The target was transcription elongation factor GreAB from Betaproteobacteria, possibly a single domain of the protein.

Target sequence: MNTTLSNTERMLTEIDYFRLSKLDKLSYPIELEDGLDAAEVVDSAEIPDDVVTMNSLFVIADDTTGHRTQLRLCYPGNAAPAQGNISVLSPAGASMLGLRCGAIASWRSLQGEVRFARIVELLFQPEAAGDYSL

Starting nanobody (VHH) binder, numbered sequentially along the chain: QVQLQESGGGLVQPGGSLRLSCAASGFIDSIILIRWYRQAPGEEREFVAFIFIDLPKNNYADSVKGRFTISRDNGKNTLYLQMNSLKPEDTAVYFCVALLETLQDSWGQGTQVTVSS

In silico complex, binder last:
Amino acid sequence: MNTTLSNTERMLTEIDYFRLSKLDKLSYPIELEDGLDAAEVVDSAEIPDDVVTMNSLFVIADDTTGHRTQLRLCYPGNAAPAQGNISVLSPAGASMLGLRCGAIASWRSLQGEVRFARIVELLFQPEAAGDYSL
Amino acid sequence: QVQLQESGGGLVQPGGSLRLSCAASGFIDSIILIRWYRQAPGEEREFVAFIFIDLPKNNYADSVKGRFTISRDNGKNTLYLQMNSLKPEDTAVYFCVALLETLQDSWGQGTQVTVSS
């Protein structure tokens, strides 16, 4: 038995893990590489309803200002940052994948600064709505 | 279409071992992963383990971690569930289930495992 994972444990559905494995790995930010390597992969029906999965709609809070922002985590072809649809290939998006409500995402900006956001609330999770094919 | 056939079930004493097999046929190149589930009478199906065919992740239910090992035969269309240190609560019908690239499941017929003194 290996040691227990930290409070930043990540969980992915098997379908999300498979689909992400099909993306060009040269496009992966380090946050995605690390997240995929560390993640526990589970059956889509078994994932807790407070985990950020692909196509989830959720709220983050800026750790410094407390300002809340609604985001949707999406595959790159559906990215629309002005509408809150962030790509899983972005450092921020990759850092939020698989986290539960209450967890803090961290990522490195293009300027090299470390950024933080807390996952506050899941508004919609495809798996909780019974949709395993989004 | 993918067809699955389980085998290797039977009666075993507590502390014993069994090895279940799941043989796949048909359009097997479409299989993404194989799961094992189990179901005791009057209970809901319970996840046991899964393994991806071509990706480096697997997982086990907490109740079987350290006792069960899922594997596959290189170049063969057979997956295995090695079940060690068996307990009476492992008694169930065990199913292998393939997740296909269409995101549909294909189920086997099940094999009975009974752990009893």

All structures and binding outcomes described here came from computational prediction, and none was measured.

The first candidate, K57V+L103I, improved predicted binding relative to the starting sequence. In binder CDR2, Lys57 had rested against target Tyr17 and Val41 and hydrogen-bonded to the backbone of Leu36, Asp37 and Ala39. Val57 gave up those bonds but kept the nonpolar contacts, suggesting that a compact hydrophobic group sufficed there. In CDR3, Ile103 met target Ile15 and Ser133, as leucine had. Elsewhere, binder Phe47 reached target Asp43 and Glu46, Phe50 reached Glu14, and Phe52 lost touch with Val41. This candidate could not apportion the gain between its edits, and both were carried into the parent sequence, the best design so far.

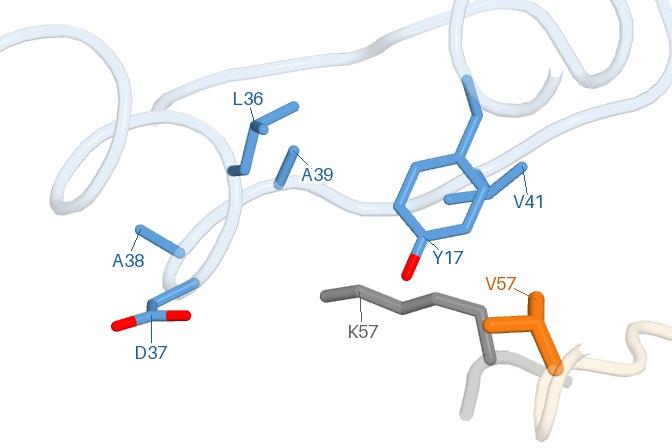
K57V near target Tyr17, Leu36 to Ala39 and Val41, with the old side chain in gray, the new one in orange and target residues in blue. Here and below, any dashes link polar atoms that lie close in one sampled model; the text goes by what most predictions agree on, which may be fewer bonds.

F50Y+F52N was a large predicted loss for binding and was not kept. Both edits fell in binder CDR2, where Phe50 had lain against target Glu14, Val41, Val42 and Asp43, and Phe52 against Glu14, Tyr17 and Phe18 of a target helix. The candidate could not be placed reliably, so its contacts were unknown. Adding a hydroxyl to one ring and replacing the other with a small amide may have spoiled a largely nonpolar fit.

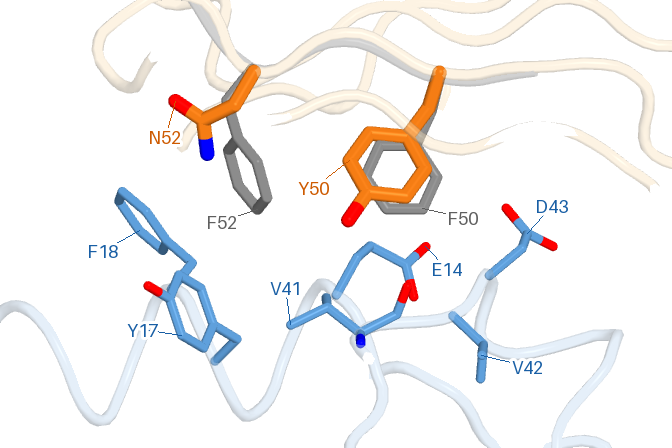
F50Y+F52N laid onto the parent's pose, with target Glu14, Tyr17, Phe18, Val41, Val42 and Asp43.

For F50S+I103G, the prediction was a severe impairment on the target, with no dependable binding pose. Serine removed the CDR2 ring that had covered the target's strand residues Val41 and Val42, and glycine removed the CDR3 side chain that had met Ile15 and Ser133. The loss of hydrophobic surface at either site, or both, could have been responsible. The parent sequence was retained.

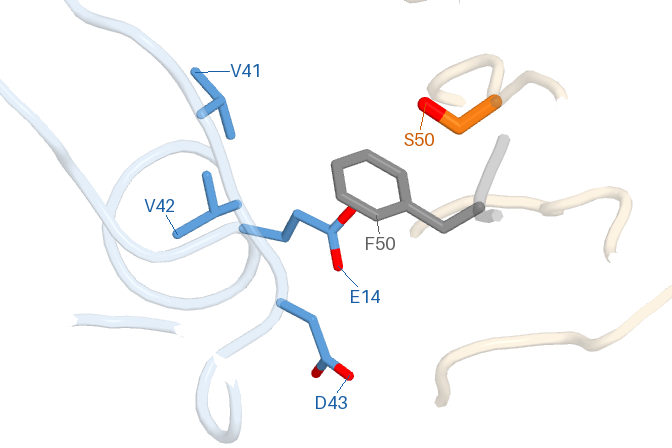
F50S with target Glu14, Val41, Val42 and Asp43.

As a result of I32F+I103Q, predicted affinity decreased sharply, and the pair was discarded. Binder Ile32 in CDR1 had leaned on target Phe18, while Ile103 had bordered Ile15 and Ser133. The model found no convincing arrangement for the new complex. The larger ring may have crowded Phe18, or the polar glutamine may have been a poor partner for Ile15, but the effects could not be separated.

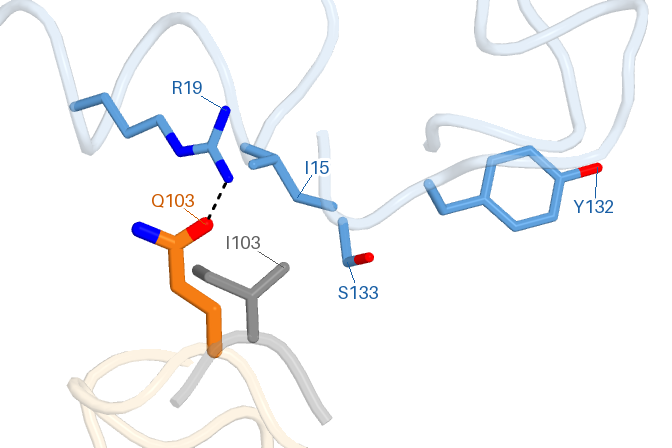
I103Q with target Ile15, Arg19, Tyr132 and Ser133.

L99N greatly weakened predicted binding relative to the parent sequence and was not adopted. Binder Leu99 in CDR3 had only grazed target Glu14 and Ile15, and the asparagine variant had no trustworthy pose. So marginal a contact did not explain so large an effect. The leucine may have supported the loop or neighboring binder side chains.

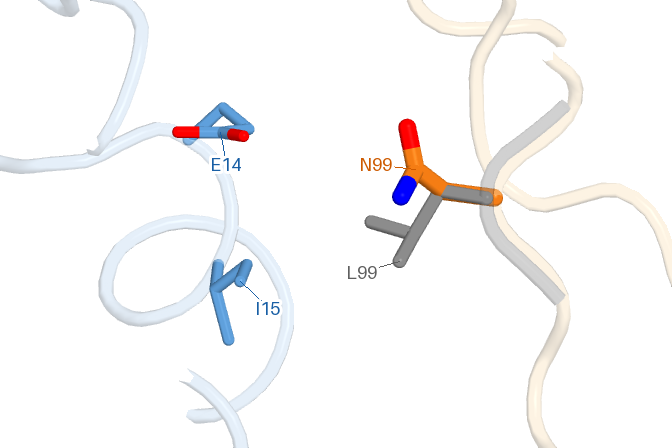
L99N with target Glu14 and Ile15.

F50Y alone was a major loss for modelled binding, again leaving the pose unresolved and the parent sequence in place. The added hydroxyl was therefore sufficient for a large penalty, and the contribution of F52N to the earlier pair remained unknown. Enclosed by target Glu14, Val41, Val42 and Asp43, the binder's ring probably had little room for an extra polar group.

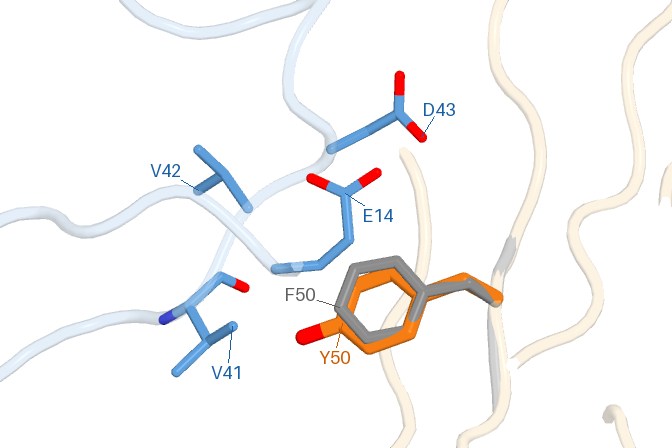
F50Y laid onto the parent's pose, with target Glu14, Val41, Val42 and Asp43.

V57I was a probable impairment on the target in the model, and valine was kept. Binder Ile57 touched the same target residues, Tyr17 and Val41, so the contacts did not account for the difference. With valine favored over isoleucine, this CDR2 site may have suited a short branched side chain with nothing to gain from an extra carbon.

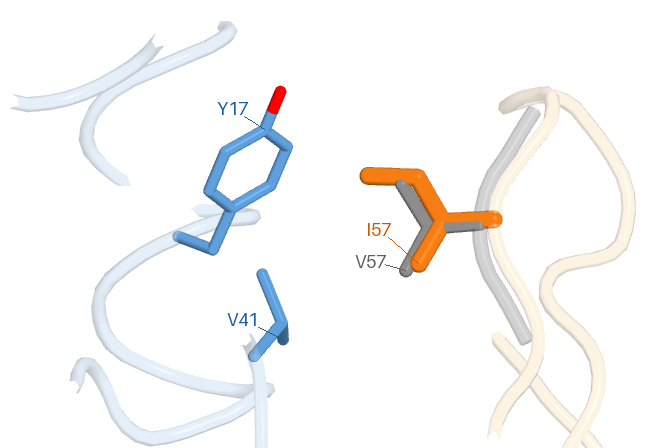
V57I with target Tyr17 and Val41.

With R35K, predicted affinity increased, and the edit entered the parent sequence. Binder Arg35 in CDR1 had formed salt bridges with target Glu14, on a helix, and Asp43, in a loop. Lys35 preserved these and also packed against both residues, while binder framework Tyr37 settled more closely on Asp43. The slimmer lysine tip plausibly fitted between the acids better than the broad guanidinium group, at no cost in charge.

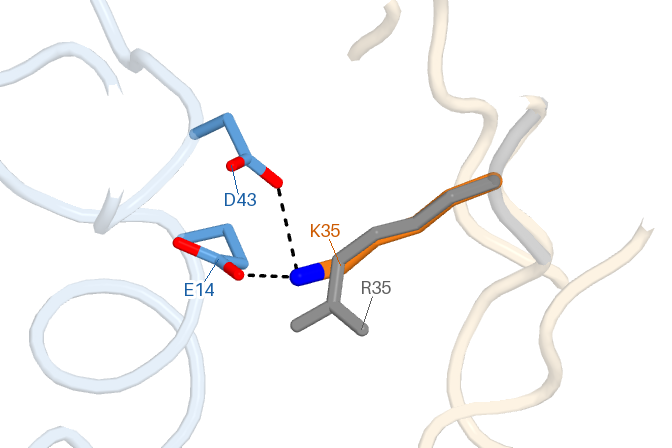
R35K with target Glu14 and Asp43.

L33R left predicted binding much weaker than that of the parent sequence and was set aside. Binder Leu33 in CDR1 had lain against target Glu14, and Arg33 formed a salt bridge with it instead. However, binder Lys35 lost its close packing on Glu14 and Asp43, and Tyr37 lost its hydrogen bond to Asp43. A second, bulky cation apparently disturbed an acidic site that was already well served.

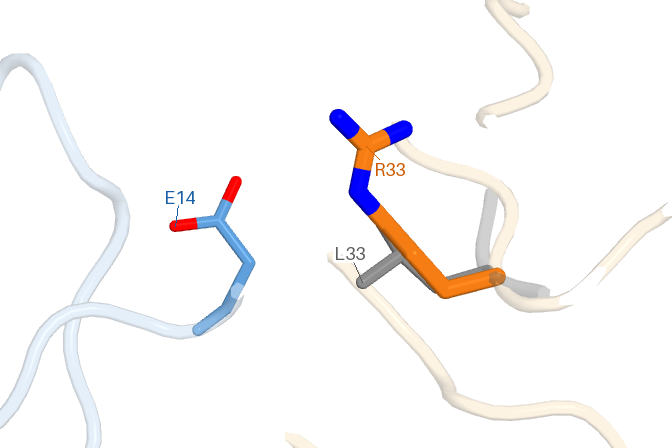
L33R with target Glu14.

I32Y was a predicted loss for binding and was not carried forward. Binder Tyr32 still contacted target Phe18, and Glu101 in CDR3 now did so too, but Ile103 came away from target Ile15 and Tyr37 no longer packed against Asp43. The larger CDR1 side chain may have shifted the binder enough to loosen contacts elsewhere.

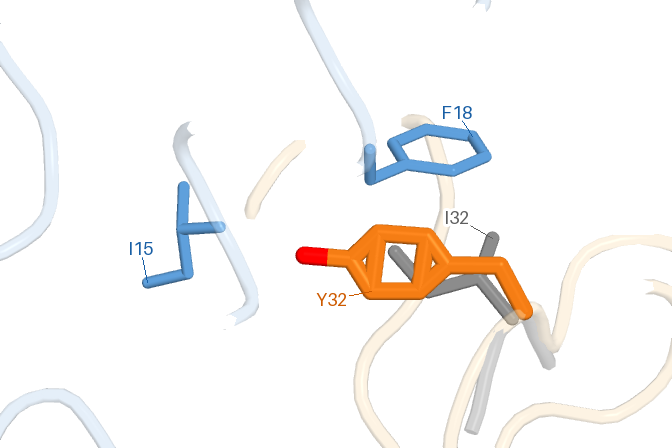
I32Y with target Ile15 and Phe18.

For I32L+L33N, the computed outcome on the target was a strong impairment, and the parent sequence stood. These adjacent CDR1 positions had contacted target Phe18 and Glu14, respectively, but no credible pose emerged after the change. Leucine altered the branching at position 32 and asparagine made position 33 polar. Either could have upset the local fit.

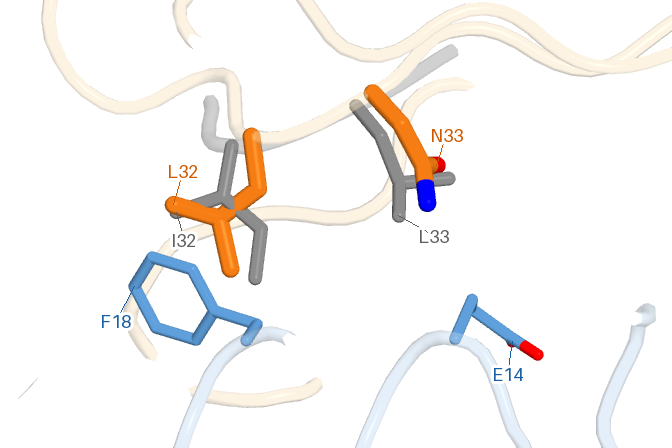
I32L+L33N with target Glu14 and Phe18.

As a result of K35H, modelled affinity fell steeply, so lysine was retained. Binder His35 hydrogen-bonded to target Glu14 and Asp43, but the salt bridges and packing made by lysine were gone. Binder Tyr37 and Phe50 also lost their packing against Asp43. Because histidine is shorter and mostly neutral, the result suggested that these acids needed a full positive charge on a side chain long enough to reach them.

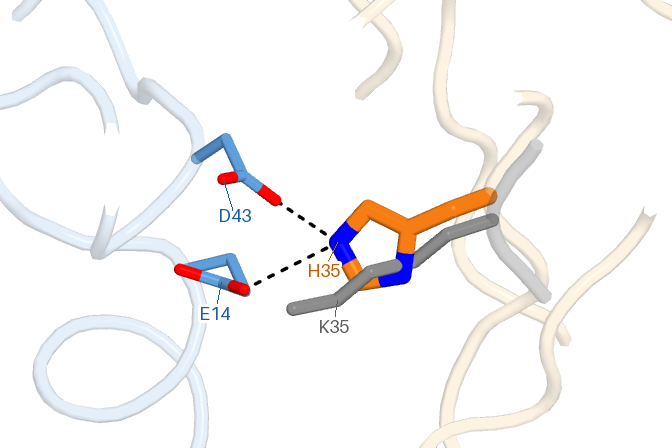
K35H with target Glu14 and Asp43.

I103L left predicted binding essentially unchanged relative to the parent sequence, which kept isoleucine. Both isomers met target Ile15 and Ser133, so this CDR3 position appeared indifferent to the branching of its aliphatic side chain. The reversion also pointed to K57V as the likelier source of the first candidate's gain, although it was made in a binder that now carried Lys35.

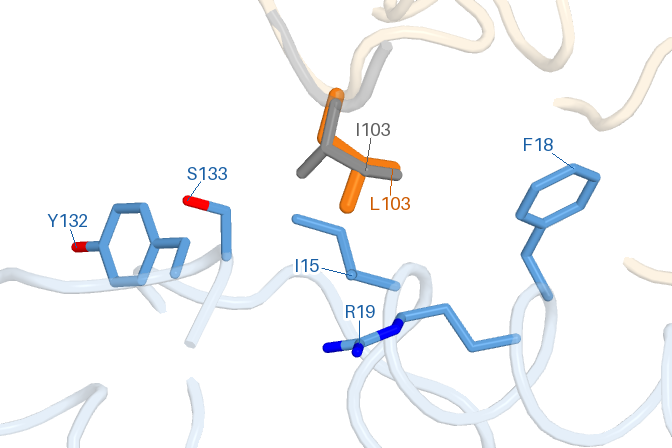
I103L with target Ile15, Phe18, Arg19, Tyr132 and Ser133.

L99N, repeated in the Lys35 background, was a large loss for predicted binding and was again dropped. This time a pose was obtained, in which binder Asn99 brushed target Glu14 but no longer reached Ile15. Binder Ile103 also lost Ile15, and Tyr37 lost its packing on Asp43. These changes were consistent with Leu99 bracing the surrounding interface despite making little direct contact.

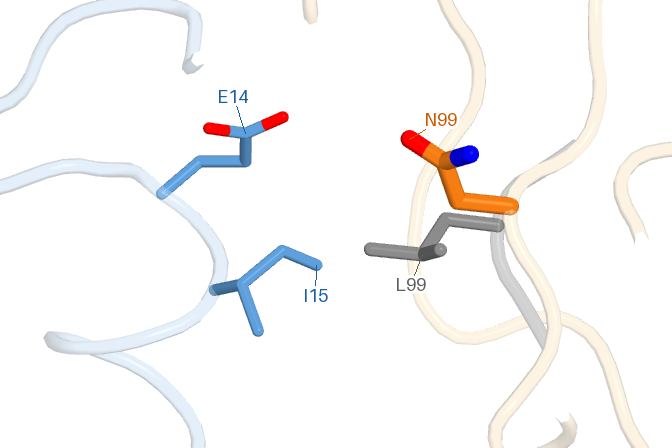
L99N with target Glu14 and Ile15.

The model rated I32A+L33I a probable improvement on the target, and both edits were adopted. Binder Ala32 and Ile33 kept their predecessors' contacts with target Phe18 and Glu14, respectively. In CDR3, Glu101 gained contact with Phe18, and Ile103 with Phe18 and Arg19. Binder Lys35 lost its packing on Asp43 but kept the salt bridge, and Leu55 moved off target Ser21. A smaller residue at position 32 may have let CDR3 approach the helix more closely, although neither edit was tested alone.

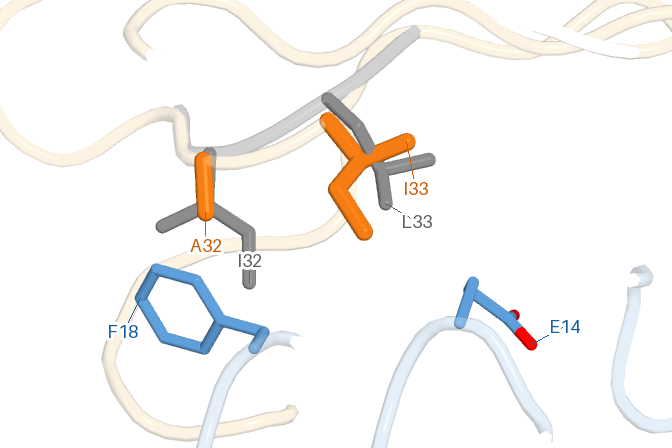
I32A+L33I with target Glu14 and Phe18.

The best design overall carried I32A+L33I+R35K+K57V+L103I. It had a confidently modelled interface and was predicted to bind far better than the starting nanobody.

Final sequence: QVQLQESGGGLVQPGGSLRLSCAASGFIDSIAIIKWYRQAPGEEREFVAFIFIDLPVNNYADSVKGRFTISRDNGKNTLYLQMNSLKPEDTAVYFCVALLETIQDSWGQGTQVTVSS

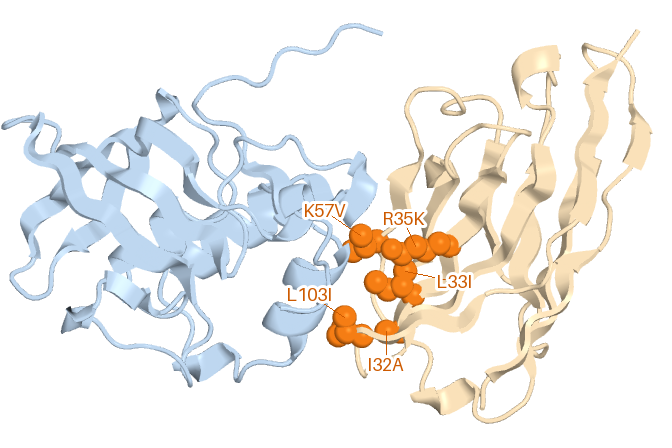
The whole final complex, with the target in pale blue, the binder in pale orange and the side chains that differ from the start as orange spheres.

Taken together, the predictions favored a binder that offered one well-placed positive charge to target Glu14 and Asp43 and surrounded it with closely fitted, mostly nonpolar side chains. Lysine at binder position 35 supplied that charge best, ahead of arginine and well ahead of histidine, with Tyr37 hydrogen-bonding to Asp43. Position 50 called for phenylalanine over target Val41 and Val42, and position 57 for valine against Tyr17 and Val41. Binder Phe52 and Leu55 lay on the target helix around Tyr17, Phe47 met Asp43 and Glu46, and Asn59 bonded to the Val41 backbone, though none of these was varied alone. Around target Ile15 and Phe18, the predictions favored Leu99, either isoleucine or leucine at 103, and Ala32 paired with Ile33.

The changes to avoid, according to the same predictions, were a hydroxyl on the ring at binder position 50, arginine at 33, asparagine at 99, tyrosine at 32, isoleucine at 57 and loss of the charge at 35. Small or polar replacements at 33, 50, 52 and 103 also fared badly, but only in paired edits, which left their individual costs uncertain.